Interviewer: This site mixes acidic and basic side chains with greasy patches, so a binder must match charge in several places and still bury something oily. The target is ENY2, the transcription and mRNA export factor, from a flowering plant; the sequence may be one domain of it. The binder is an antibody Fv, a heavy and a light variable domain.
Target sequence: MKPKASVNRPPTPDVVENVPEREPTLQELINIKLIETGEKERLMELLRERLVDCGWKDEMETLCRAVVKKKGRNNVTVDELVHVITPKGRVSIPDSVKAELLQRIRTFLVSAAL
Starting binder: VH: DVQLQESGPSLVKPSQTLSLTCSVTGDSITKNEWSWIRKFPGNRLEYMGFVGYGDRANYNPSLKSRISITRDTSKNQYYLDLNSVTTEDTATYYCANRRLDYWGQGTLVTVSA VL: DIVLTQSPATLSVTPGNSVSLSCRASQSVDISLHWYQQKSHESPRLLIKYAEVLQSGIPSRFSGSGSGTDFTLSINSVETEDFGMYFCQQSEEYPLTFGGGTKLEIK

The two are predicted to dock like this:
Amino acid sequence: MKPKASVNRPPTPDVVENVPEREPTLQELINIKLIETGEKERLMELLRERLVDCGWKDEMETLCRAVVKKKGRNNVTVDELVHVITPKGRVSIPDSVKAELLQRIRTFLVSAAL
Amino acid sequence: DVQLQESGPSLVKPSQTLSLTCSVTGDSITKNEWSWIRKFPGNRLEYMGFVGYGDRANYNPSLKSRISITRDTSKNQYYLDLNSVTTEDTATYYCANRRLDYWGQGTLVTVSA
Amino acid sequence: DIVLTQSPATLSVTPGNSVSLSCRASQSVDISLHWYQQKSHESPRLLIKYAEVLQSGIPSRFSGSGSGTDFTLSINSVETEDFGMYFCQQSEEYPLTFGGGTKLEIK
Repeated sequence: MKPKASVNRPPTPDVVENVPEREPTLQELINIKLIETGEKERLMELLRERLVDCGWKDEMETLCRAVVKKKGRNNVTVDELVHVITPKGRVSIPDSVKAELLQRIRTFLVSAAL
Repeated sequence: DVQLQESGPSLVKPSQTLSLTCSVTGDSITKNEWSWIRKFPGNRLEYMGFVGYGDRANYNPSLKSRISITRDTSKNQYYLDLNSVTTEDTATYYCANRRLDYWGQGTLVTVSA
Repeated sequence: DIVLTQSPATLSVTPGNSVSLSCRASQSVDISLHWYQQKSHESPRLLIKYAEVLQSGIPSRFSGSGSGTDFTLSINSVETEDFGMYFCQQSEEYPLTFGGGTKLEIK
């Protein structure tokens, strides 16, 4: 059994007794927790769903066709296409989707007693 | 297929609030982000803003102090409120998805004393 | 805001002839320029996305070209159903903006 739990008191020091080189940051600890509970996978699925539903995927396919048409099929490689599309894809993710994901992470952390 | 239909008054007096409804059929409004656009006499089009996930909105800065775009997911509707209108707000108002791929039919709103 | 200037304001053409409509942006919009048709008492209809990508259901006589600041919509062999207003629209930055339109009318 385990424990429990009783260790939810504020942590102190790390703790770090002299081998701190590999101690994870808070961001790394949060990521580990998201992975261990399966919440990261659920968040990625939510993101995919939102991007398909709002037409982001179709828009990126249209943008890809535009780039290929402008450069000519014989003049573009997959690597060039990815290089052009990736920054446009990132900036076109709706801010409201990003905010929704952050809210879910915050709620998850609170309910998991972190 | 998604369809959008604007509704609301066709006549509004100066200084009042113009309030319009967009009814969405064929899909849930929670699956997309939704815009308002207007077309003035003389064929000038102006993007007004959108509402997205979590009721977050983004507005054209030219309208920011006067505009509110909200939604009601239980009615599958979203709304435009434009405060303190003047005759210069006379226009045909359209709802559309955020990327303007598909539009409603439009509704003419006249602002007149 | 990015200003889009369309020319000419009115274009008169005999059906069967070909025309080109111009849209110029006040700063580069890369390829994020789209074309709409609007006939009387109808909502705008998307014709072309990203300067050159013809949308499903749009006749192949429509085509687009350009990048950066200068864009062209071309209609080969204009049909009577093509008369109406044409608008360009940019999506490079918010707020989204539209050109002033070109009216295509019968000569």
How does the starting design meet that problem?

Designer: One caution first: every structure and every verdict on binding here is computed, and none is measured. Numbering simply runs along each chain. On the heavy side, Lys31 lies against the target's Asp53, Glu33 hydrogen-bonds to Ser96, and Arg99 reaches Cys54 and Glu59. On the light side, Asp30 pairs with Lys88, Lys49 with Glu59, and Glu52 with Lys70, while Ile31, Tyr50 and Val53 cover the oily stretch around Leu63 and Ala66.

Interviewer: Take the first mutant, heavy Asn32Phe/Arg99Glu with light Asp30Tyr/Val53Ile. Does it improve complementarity at the interface with the target?

Designer: In the first heavy loop, Asn32 sits on Cys54. In the third, Arg99 hydrogen-bonds to the Cys54 backbone and lies on Glu59. Light Asp30 holds a salt bridge to Lys88, and light Val53 covers Thr62, Arg65 and Ala66. No, predicted binding worsens, and the starting design stays the working design. The model settles on no reliable placement, so there are no new contacts to read. A likely factor is charge: Glu99 would bring a negative group towards Glu59, and Tyr30 cannot pair with Lys88.

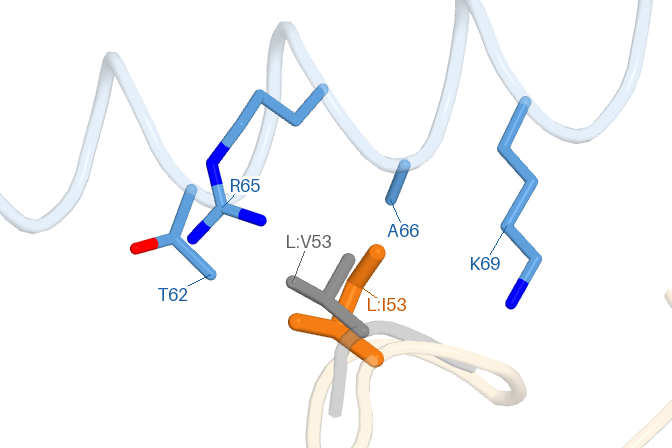
Close-up of light Val53Ile, old side chain gray, new one orange and target residues Thr62, Arg65, Ala66 and Lys69 blue. In every panel, a dashed line is a polar contact in that particular model; the text counts only contacts that most of the models share.

Interviewer: Next, heavy Lys31Arg/Glu33Tyr/Tyr53Glu with light Lys49Pro. Does this weaken binding?

Designer: Lys31 packs against Asp53, and its backbone bonds to that of Cys54. Glu33 touches Pro94 and hydrogen-bonds to Ser96. Tyr53, in the second heavy loop, covers Arg50, Cys54, Ser96 and Val97. Light Lys49, a framework residue, pairs with Glu59. Yes, the prediction has it far weaker, so none of these edits is kept. Again no dependable pose emerges. Proline has no charge to offer Glu59, which may be part of the loss, but four edits at once hide the shares.

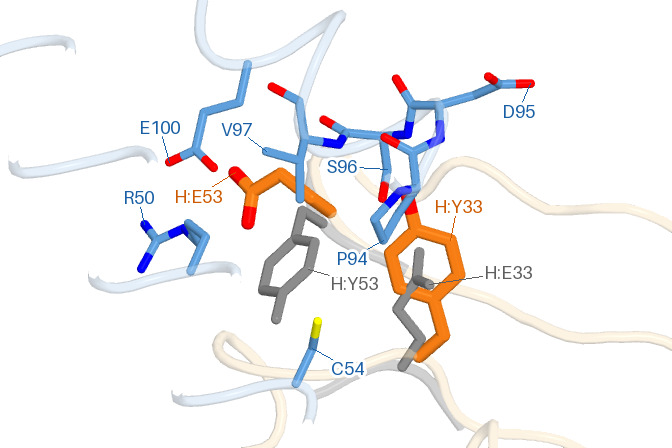
Heavy Tyr53Glu and Glu33Tyr laid onto the earlier pose, with target residues Arg50, Cys54, Pro94, Asp95, Ser96, Val97 and Glu100.

Interviewer: Summarise the binding consequence of heavy Arg99Asn with light Ile31Tyr/Tyr50Val.

Designer: Arg99 works on Cys54 and Glu59, as before. Light Ile31 packs on Leu63 and Lys70, and light Tyr50 hydrogen-bonds to Glu59 while covering Thr62, Leu63 and Ala66. Much reduced binding is predicted, and the working design stands. The placement is too uncertain to list contacts. Valine lacks tyrosine's hydroxyl and its ring, so it probably cannot serve Glu59 and the oily patch together.

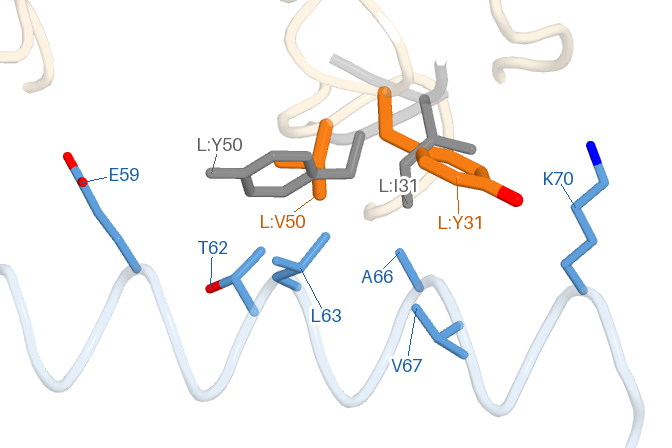
Close-up of light Tyr50Val and Ile31Tyr, with target residues Glu59, Thr62, Leu63, Ala66, Val67 and Lys70.

Interviewer: Had the designers chosen heavy Lys31His with light Lys49Thr, would the binder hold the target more firmly?

Designer: Both lysines face acids: heavy Lys31 lies on Asp53, and light Lys49 pairs with Glu59. No, it is expected to hold far less firmly, and both lysines stay. The model finds no trustworthy pose. Histidine is mostly uncharged at neutral pH and threonine always is, so weaker charge pairing is the natural suspect.

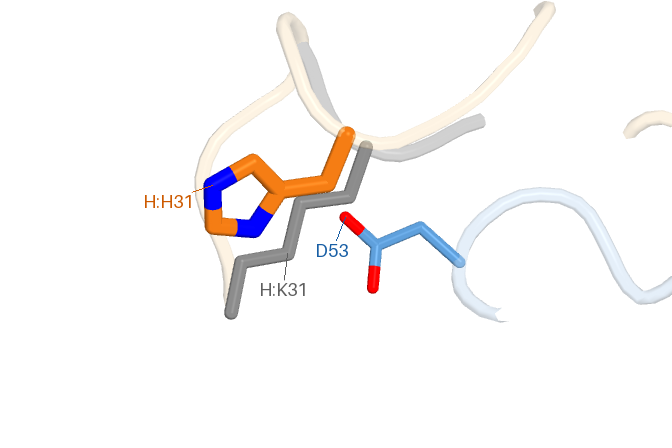
Close-up of heavy Lys31His, with target residue Asp53.

Interviewer: Now heavy Lys31Leu/Asn32Tyr/Tyr53Lys with light Asp30Glu. Does that improve the fit?

Designer: Lys31 sits by Asp53, Asn32 on Cys54, Tyr53 across Arg50 to Val97, and light Asp30 pairs with Lys88. No, predicted binding worsens greatly, and nothing carries over. No settled arrangement comes out. Leucine cannot answer the charge of Asp53, which probably hurts. Light Asp30Glu at least keeps its negative charge, but this mutant cannot show whether the extra length matters.

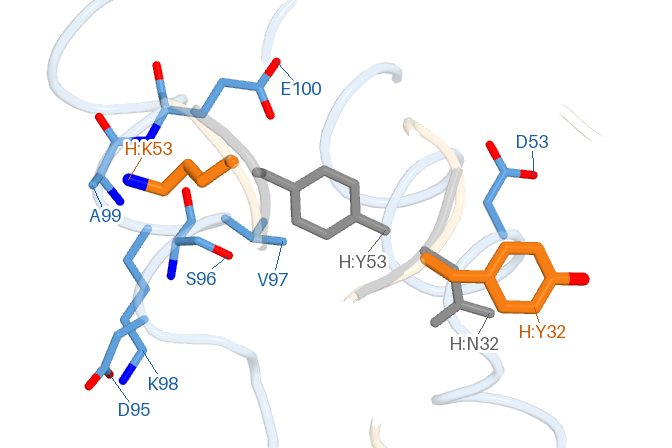
Heavy Tyr53Lys and Asn32Tyr laid onto the earlier pose, with target residues Asp53, Asp95, Ser96, Val97, Lys98, Ala99 and Glu100.

Interviewer: Does pairing heavy Glu33Met with light Tyr50Thr weaken binding?

Designer: Glu33 touches Pro94 and hydrogen-bonds to Ser96; light Tyr50 bonds to Glu59 and spreads over Thr62, Leu63 and Ala66. Yes, severely, according to the prediction, so the working design is unchanged. The new pose is unreliable. Methionine's side chain is a poor partner for Ser96, and threonine is much smaller than tyrosine, so both sites plausibly lose something.

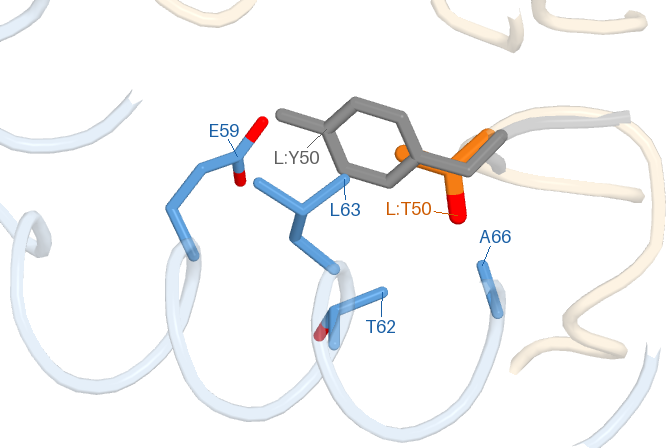
Light Tyr50Thr laid onto the earlier pose, with target residues Glu59, Thr62, Leu63 and Ala66.

Interviewer: Summarise the binding consequence of heavy Asn58Asp with light Glu52Asn.

Designer: Heavy Asn58, in the second loop, has no steady contact with the target. Light Glu52 bonds to Lys69 through its backbone and pairs with Lys70 through its side chain. Enhanced binding is predicted, and both edits enter the working design. Asn52 gives up the Lys70 salt bridge, keeps the backbone bond to Lys69, and adds a side-chain hydrogen bond to the backbone of Ala66. That polar amide may suit the helix better here than a charge. Asp58 still touches nothing steadily, but the edits come together, so the credit stays shared.

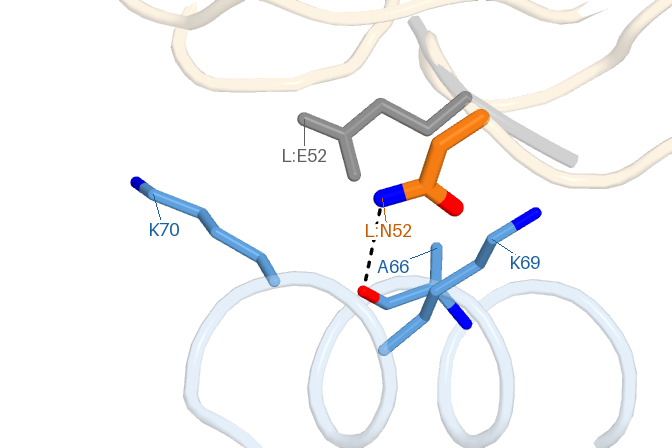
Close-up of light Glu52Asn, with target residues Ala66, Lys69 and Lys70.

Interviewer: From there, had the designers chosen heavy Tyr53Ile/Arg99Met with light Ile31Val/Asn52Leu, would the grip be firmer?

Designer: Tyr53 covers Arg50, Cys54, Ser96 and Val97; Arg99 bonds to the Cys54 backbone and lies on Glu59. Light Ile31 packs on Leu63 and Ala66, and light Asn52 bonds to Ala66 and Lys69. No, less firm, by the model's estimate, and all four are dropped. Ile53 packs only on Arg50, Met99 only on Glu59, and Val31 makes just glancing contact. Leu52 adds packing on Lys70 but loses the bond to Ala66. Swapping polar groups for oily ones probably costs those hydrogen bonds.

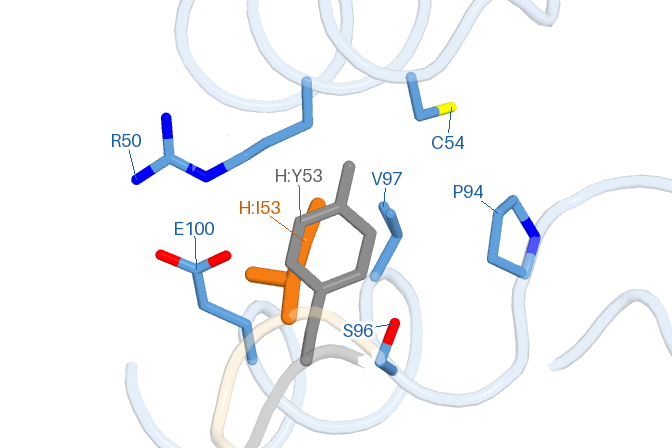
Close-up of heavy Tyr53Ile, with target residues Arg50, Cys54, Pro94, Ser96, Val97 and Glu100.

Interviewer: Does heavy Lys31His/Arg99Phe with light Tyr50Leu improve complementarity?

Designer: The old residues are familiar: Lys31 by Asp53, Arg99 on Cys54 and Glu59, light Tyr50 on Glu59 and the oily patch. No, binding is predicted to worsen by a wide margin, and the working design holds. There is no credible pose to inspect. Leucine is oily enough for the patch but cannot hydrogen-bond to Glu59, a likely contributor among three edits.

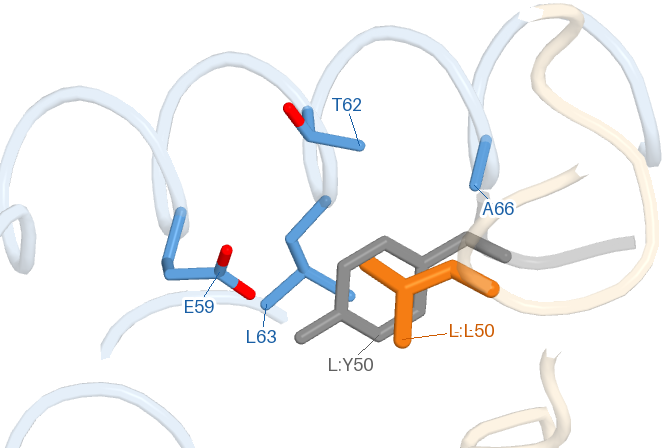
Close-up of light Tyr50Leu, with target residues Glu59, Thr62, Leu63 and Ala66.

Interviewer: Does heavy Glu33Leu with light Asn52Phe weaken binding?

Designer: Glu33 rests on Pro94 and bonds to Ser96, and light Asn52 bonds to the backbone of Ala66. Yes, it does, in the prediction, so neither is adopted. Leu33 keeps Pro94 but loses Ser96. Phe52 packs on Ala66, Lys69 and Lys70, yet its side chain has no hydrogen bond to give. More surface contact apparently does not repay the lost polar bonds.

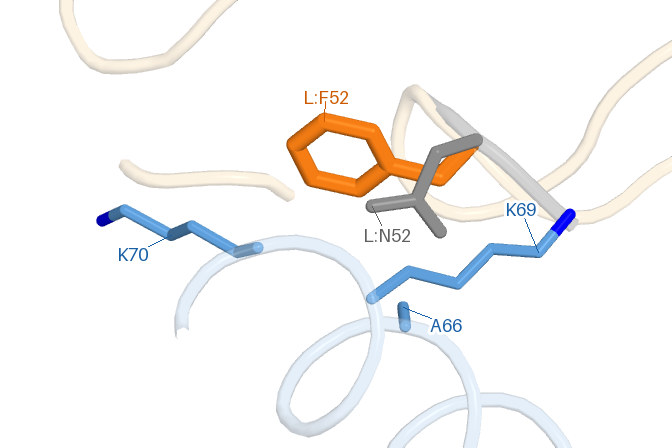
Close-up of light Asn52Phe, with target residues Ala66, Lys69 and Lys70.

Interviewer: Then heavy Glu33Asp/Arg98His/Arg99Tyr with light Ile31Tyr. What is the consequence for binding?

Designer: Glu33 holds Pro94 and Ser96, Arg98 only grazes Pro94, Arg99 works on Cys54 and Glu59, and light Ile31 packs on Leu63 and Ala66. Enhanced binding, the model predicts, and all four edits join the working design. Asp33 bonds to Ser96 and to the backbone of Asp95, despite lying near that residue's like charge. His98 packs on Pro94. Tyr99 covers Gly55, Trp56 and Glu59 and bonds to the Ser92 backbone, while light Tyr31 spreads over Leu63, Ala66, Val67 and Lys70. Tyrosine's mix of ring and hydroxyl seems apt here, though no single edit is isolated.

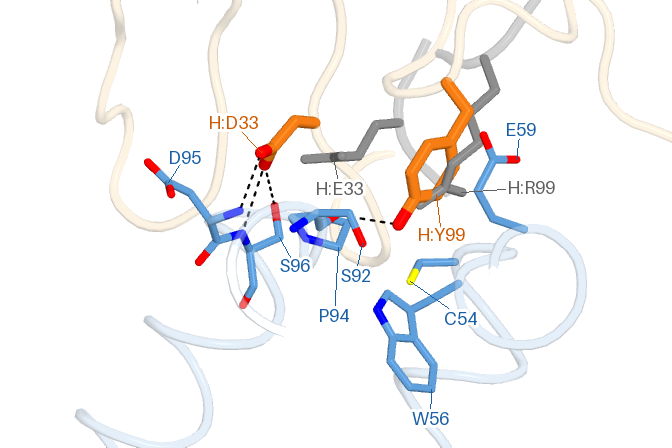
Close-up of heavy Arg99Tyr and Glu33Asp, with target residues Cys54, Trp56, Glu59, Ser92, Pro94, Asp95 and Ser96.

Interviewer: Had the designers chosen heavy Tyr99Thr with light Glu92Asp, would the binder hold on more firmly?

Designer: Tyr99 lies over Gly55, Trp56 and Glu59 and bonds to Ser92. Light Glu92, in the third light loop, pairs with Lys88. No, less firmly, on the model's account, and both are rejected. Asp92 retains its salt bridge. Thr99 reaches only Glu59, and nearby Asp33 loses its contacts with Pro94 and Asp95. The small threonine probably cannot fill the space beside Trp56.

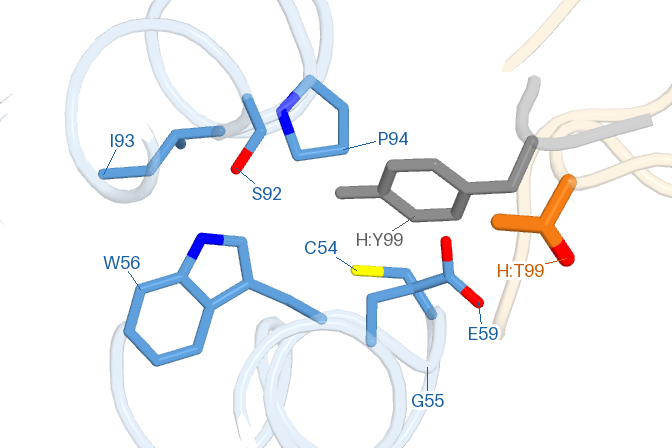
Close-up of heavy Tyr99Thr, with target residues Cys54, Gly55, Trp56, Glu59, Ser92, Ile93 and Pro94.

Interviewer: Does heavy Asp33Lys/Phe50Arg/Asp101Tyr with light Asn52Gln improve the fit?

Designer: Asp33 bonds to Ser96 and to the Asp95 backbone, Phe50 packs on Asp95, Asp101 sits near the like-charged Glu59, and light Asn52 bonds to Ala66. No, predicted binding worsens drastically, and the working design is kept. The pose cannot be trusted, so the contacts do not explain the fall. Lysine and arginine might be expected to suit Asp95, but opposite charge alone evidently does not rescue this combination.

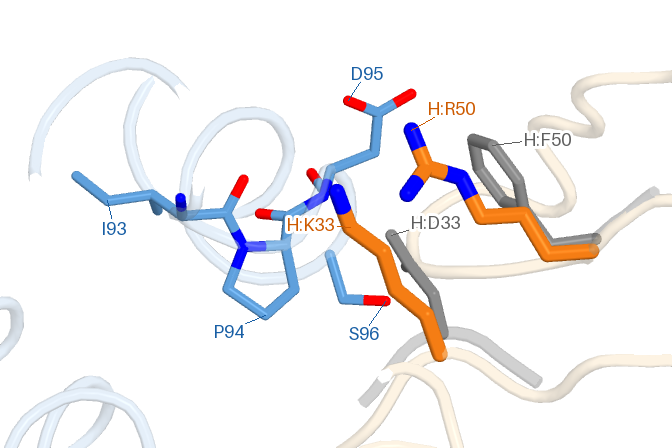
Heavy Asp33Lys and Phe50Arg laid onto the earlier pose, with target residues Ile93, Pro94, Asp95 and Ser96.

Interviewer: Does heavy Tyr53Asn/Ala57Gly/Asp101Asn weaken binding?

Designer: Tyr53 now packs on Ser96, Ala99 and Glu100. Ala57 touches nothing steadily, and Asp101 still sits near Glu59. No, the prediction says it strengthens it, and the three edits are carried forward. Asn53 packs on Ala99 and bonds to Ser96 through its backbone, while framework Arg71 gains a hydrogen bond to Ser96. Asn101 makes no steady contact, but it removes a negative charge near Glu59, a plausible relief. The three gains cannot be separated.

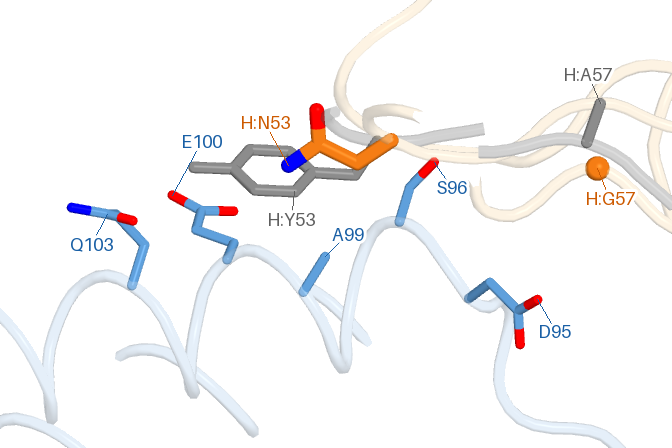
Close-up of heavy Tyr53Asn and Ala57Gly, with target residues Asp95, Ser96, Ala99, Glu100 and Gln103.

Interviewer: Summarise what heavy Lys31Arg/Arg56Tyr does.

Designer: Lys31 forms a salt bridge with Asp53, and Arg56, in the second loop, packs on Asp95. Essentially unaltered binding is predicted, so the working design stays as it is. Arg31 keeps the salt bridge but also lies close to the target's Arg50, a like charge. Tyr56 has no steady contact. Keeping the positive charge at 31 probably preserves most of what matters there.

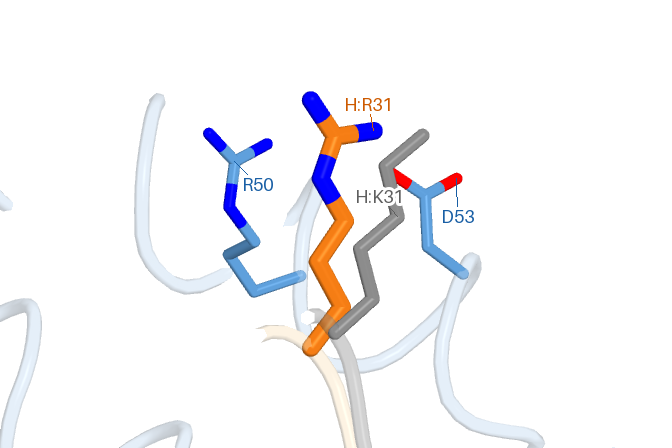
Close-up of heavy Lys31Arg, with target residues Arg50 and Asp53.

Interviewer: Had the designers chosen heavy Tyr99Arg with light Tyr31Ile/Asn52Glu, would the hold be firmer?

Designer: Tyr99 covers Gly55, Trp56 and Glu59, light Tyr31 spreads from Leu63 to Lys70, and light Asn52 bonds to Ala66. No, less firmly, the model expects, and all three are discarded. Arg99 bonds to the backbones of Cys54 and Ser92 and still packs on Trp56 and Glu59. Ile31 loses Val67, and Glu52 loses Ala66. The smaller oily contact and the missing amide bond are the likeliest costs.

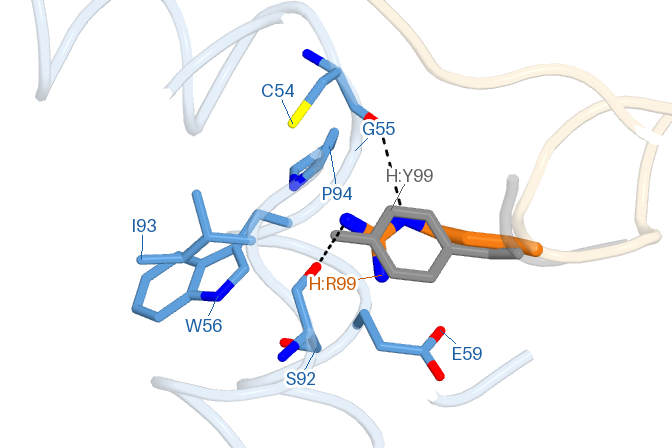
Close-up of heavy Tyr99Arg, with target residues Cys54, Gly55, Trp56, Glu59, Ser92, Ile93 and Pro94.

Interviewer: Does heavy Asn53Tyr/Arg56Tyr with light Asn52Glu/Gln55Met improve complementarity?

Designer: Asn53 bonds to Ser96 and packs on Ala99, Arg56 packs on Asp95, light Asn52 bonds to Ala66 and Lys69, and light Gln55 merely brushes Thr62. No, binding is predicted to be far worse, and the working design survives. Tyr53 finds Arg50 and Glu100, Tyr56 adds Ser96 and Ala99, and Glu52 pairs with Lys70, while Met55 touches nothing steadily. Against that, Lys31 loses its salt bridge to Asp53 and Asn52's bond to Ala66 is gone. Those losses may matter, but the contacts do not fully account for so large a drop.

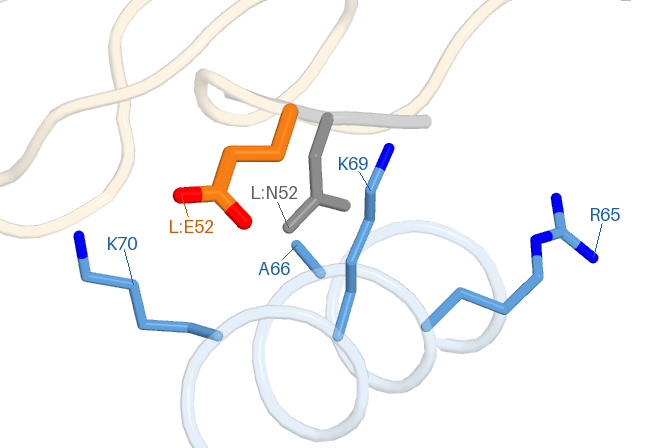
Close-up of light Asn52Glu, with target residues Arg65, Ala66, Lys69 and Lys70.

Interviewer: And heavy Asp27Arg/Asp33Trp/Asn53His/Arg56Tyr: does it weaken binding?

Designer: Asp27 only skims Asp53, Asp33 bonds to Ser96 and Asp95, Asn53 holds Ser96 and Ala99, and Arg56 packs on Asp95. Yes, very markedly in the prediction, and none is kept. The whole pose shifts. Trp33 packs on Cys54, Pro94 and Val97, His53 on Arg50, and Tyr56 on Asp95, Ser96 and Ala99, while Arg27 has no steady contact. Tryptophan is bulky and cannot replace the aspartate's hydrogen bonds, which probably contributes.

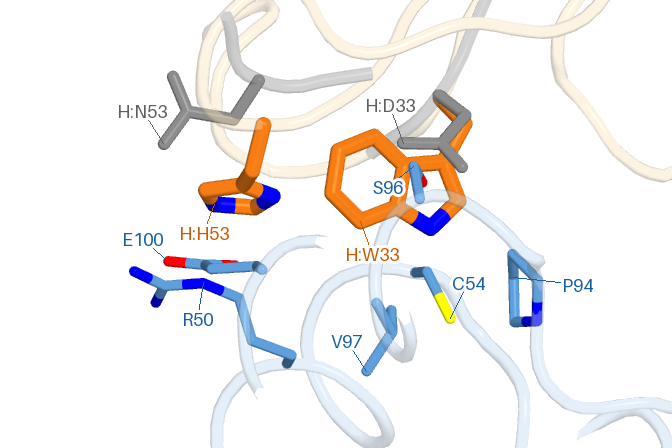
Heavy Asp33Trp and Asn53His, the old binder laid onto the new pose, with target residues Arg50, Cys54, Pro94, Ser96, Val97 and Glu100.

Interviewer: Which design is the overall best?

Designer: It is the mutant that brings in heavy Tyr53Asn/Ala57Gly/Asp101Asn, on top of the edits kept before it. It is predicted to bind far better than the starting design.
Best design: VH: DVQLQESGPSLVKPSQTLSLTCSVTGDSITKNDWSWIRKFPGNRLEYMGFVGNGDRGDYNPSLKSRISITRDTSKNQYYLDLNSVTTEDTATYYCANHYLNYWGQGTLVTVSA VL: DIVLTQSPATLSVTPGNSVSLSCRASQSVDYSLHWYQQKSHESPRLLIKYANVLQSGIPSRFSGSGSGTDFTLSINSVETEDFGMYFCQQSEEYPLTFGGGTKLEIK

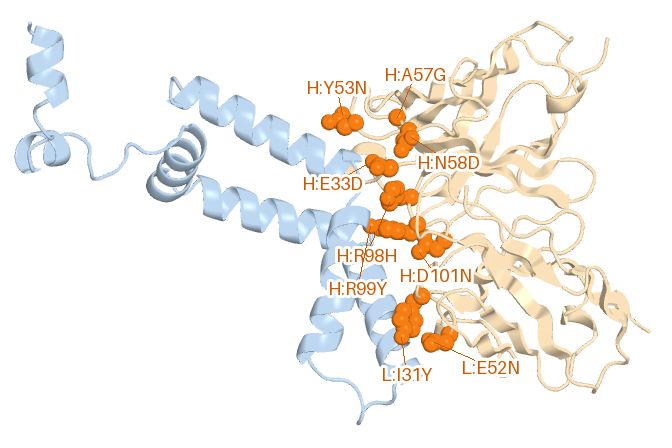
The whole final complex, target pale blue and binder pale orange, with side chains that differ from the start as orange spheres.

Interviewer: So what does this target want from a binder?

Designer: The predictions favor matched charge at the edges. Heavy 31 wants a positive side chain for Asp53: lysine serves, arginine looks equivalent in the one mutant that tests it with little else, and histidine and leucine appear only in losing mutants. Light 49 wants lysine for Glu59, and light 30 and 92 want acids for Lys88.

Between those edges, the predictions favor side chains that combine size with polarity. Light Tyr50 covers the oily patch and bonds to Glu59; valine, threonine and leucine all come with large losses. Tyrosine is also the best choice seen at light 31 and heavy 99, although light Tyr31 fails in one early combination.

Small polar groups are favored where hydrogen bonds matter. Heavy 33 wants aspartate for Ser96 and the Asp95 backbone, and light 52 wants asparagine for Ala66. At heavy 53, asparagine does better than the larger or charged side chains tried.

What to avoid is trading those hydrogen bonds for oily bulk, or placing an acid near Glu59 without need. Most edits arrive in groups, so these are leanings of the model, position by position, and whether the final design truly binds remains unknown.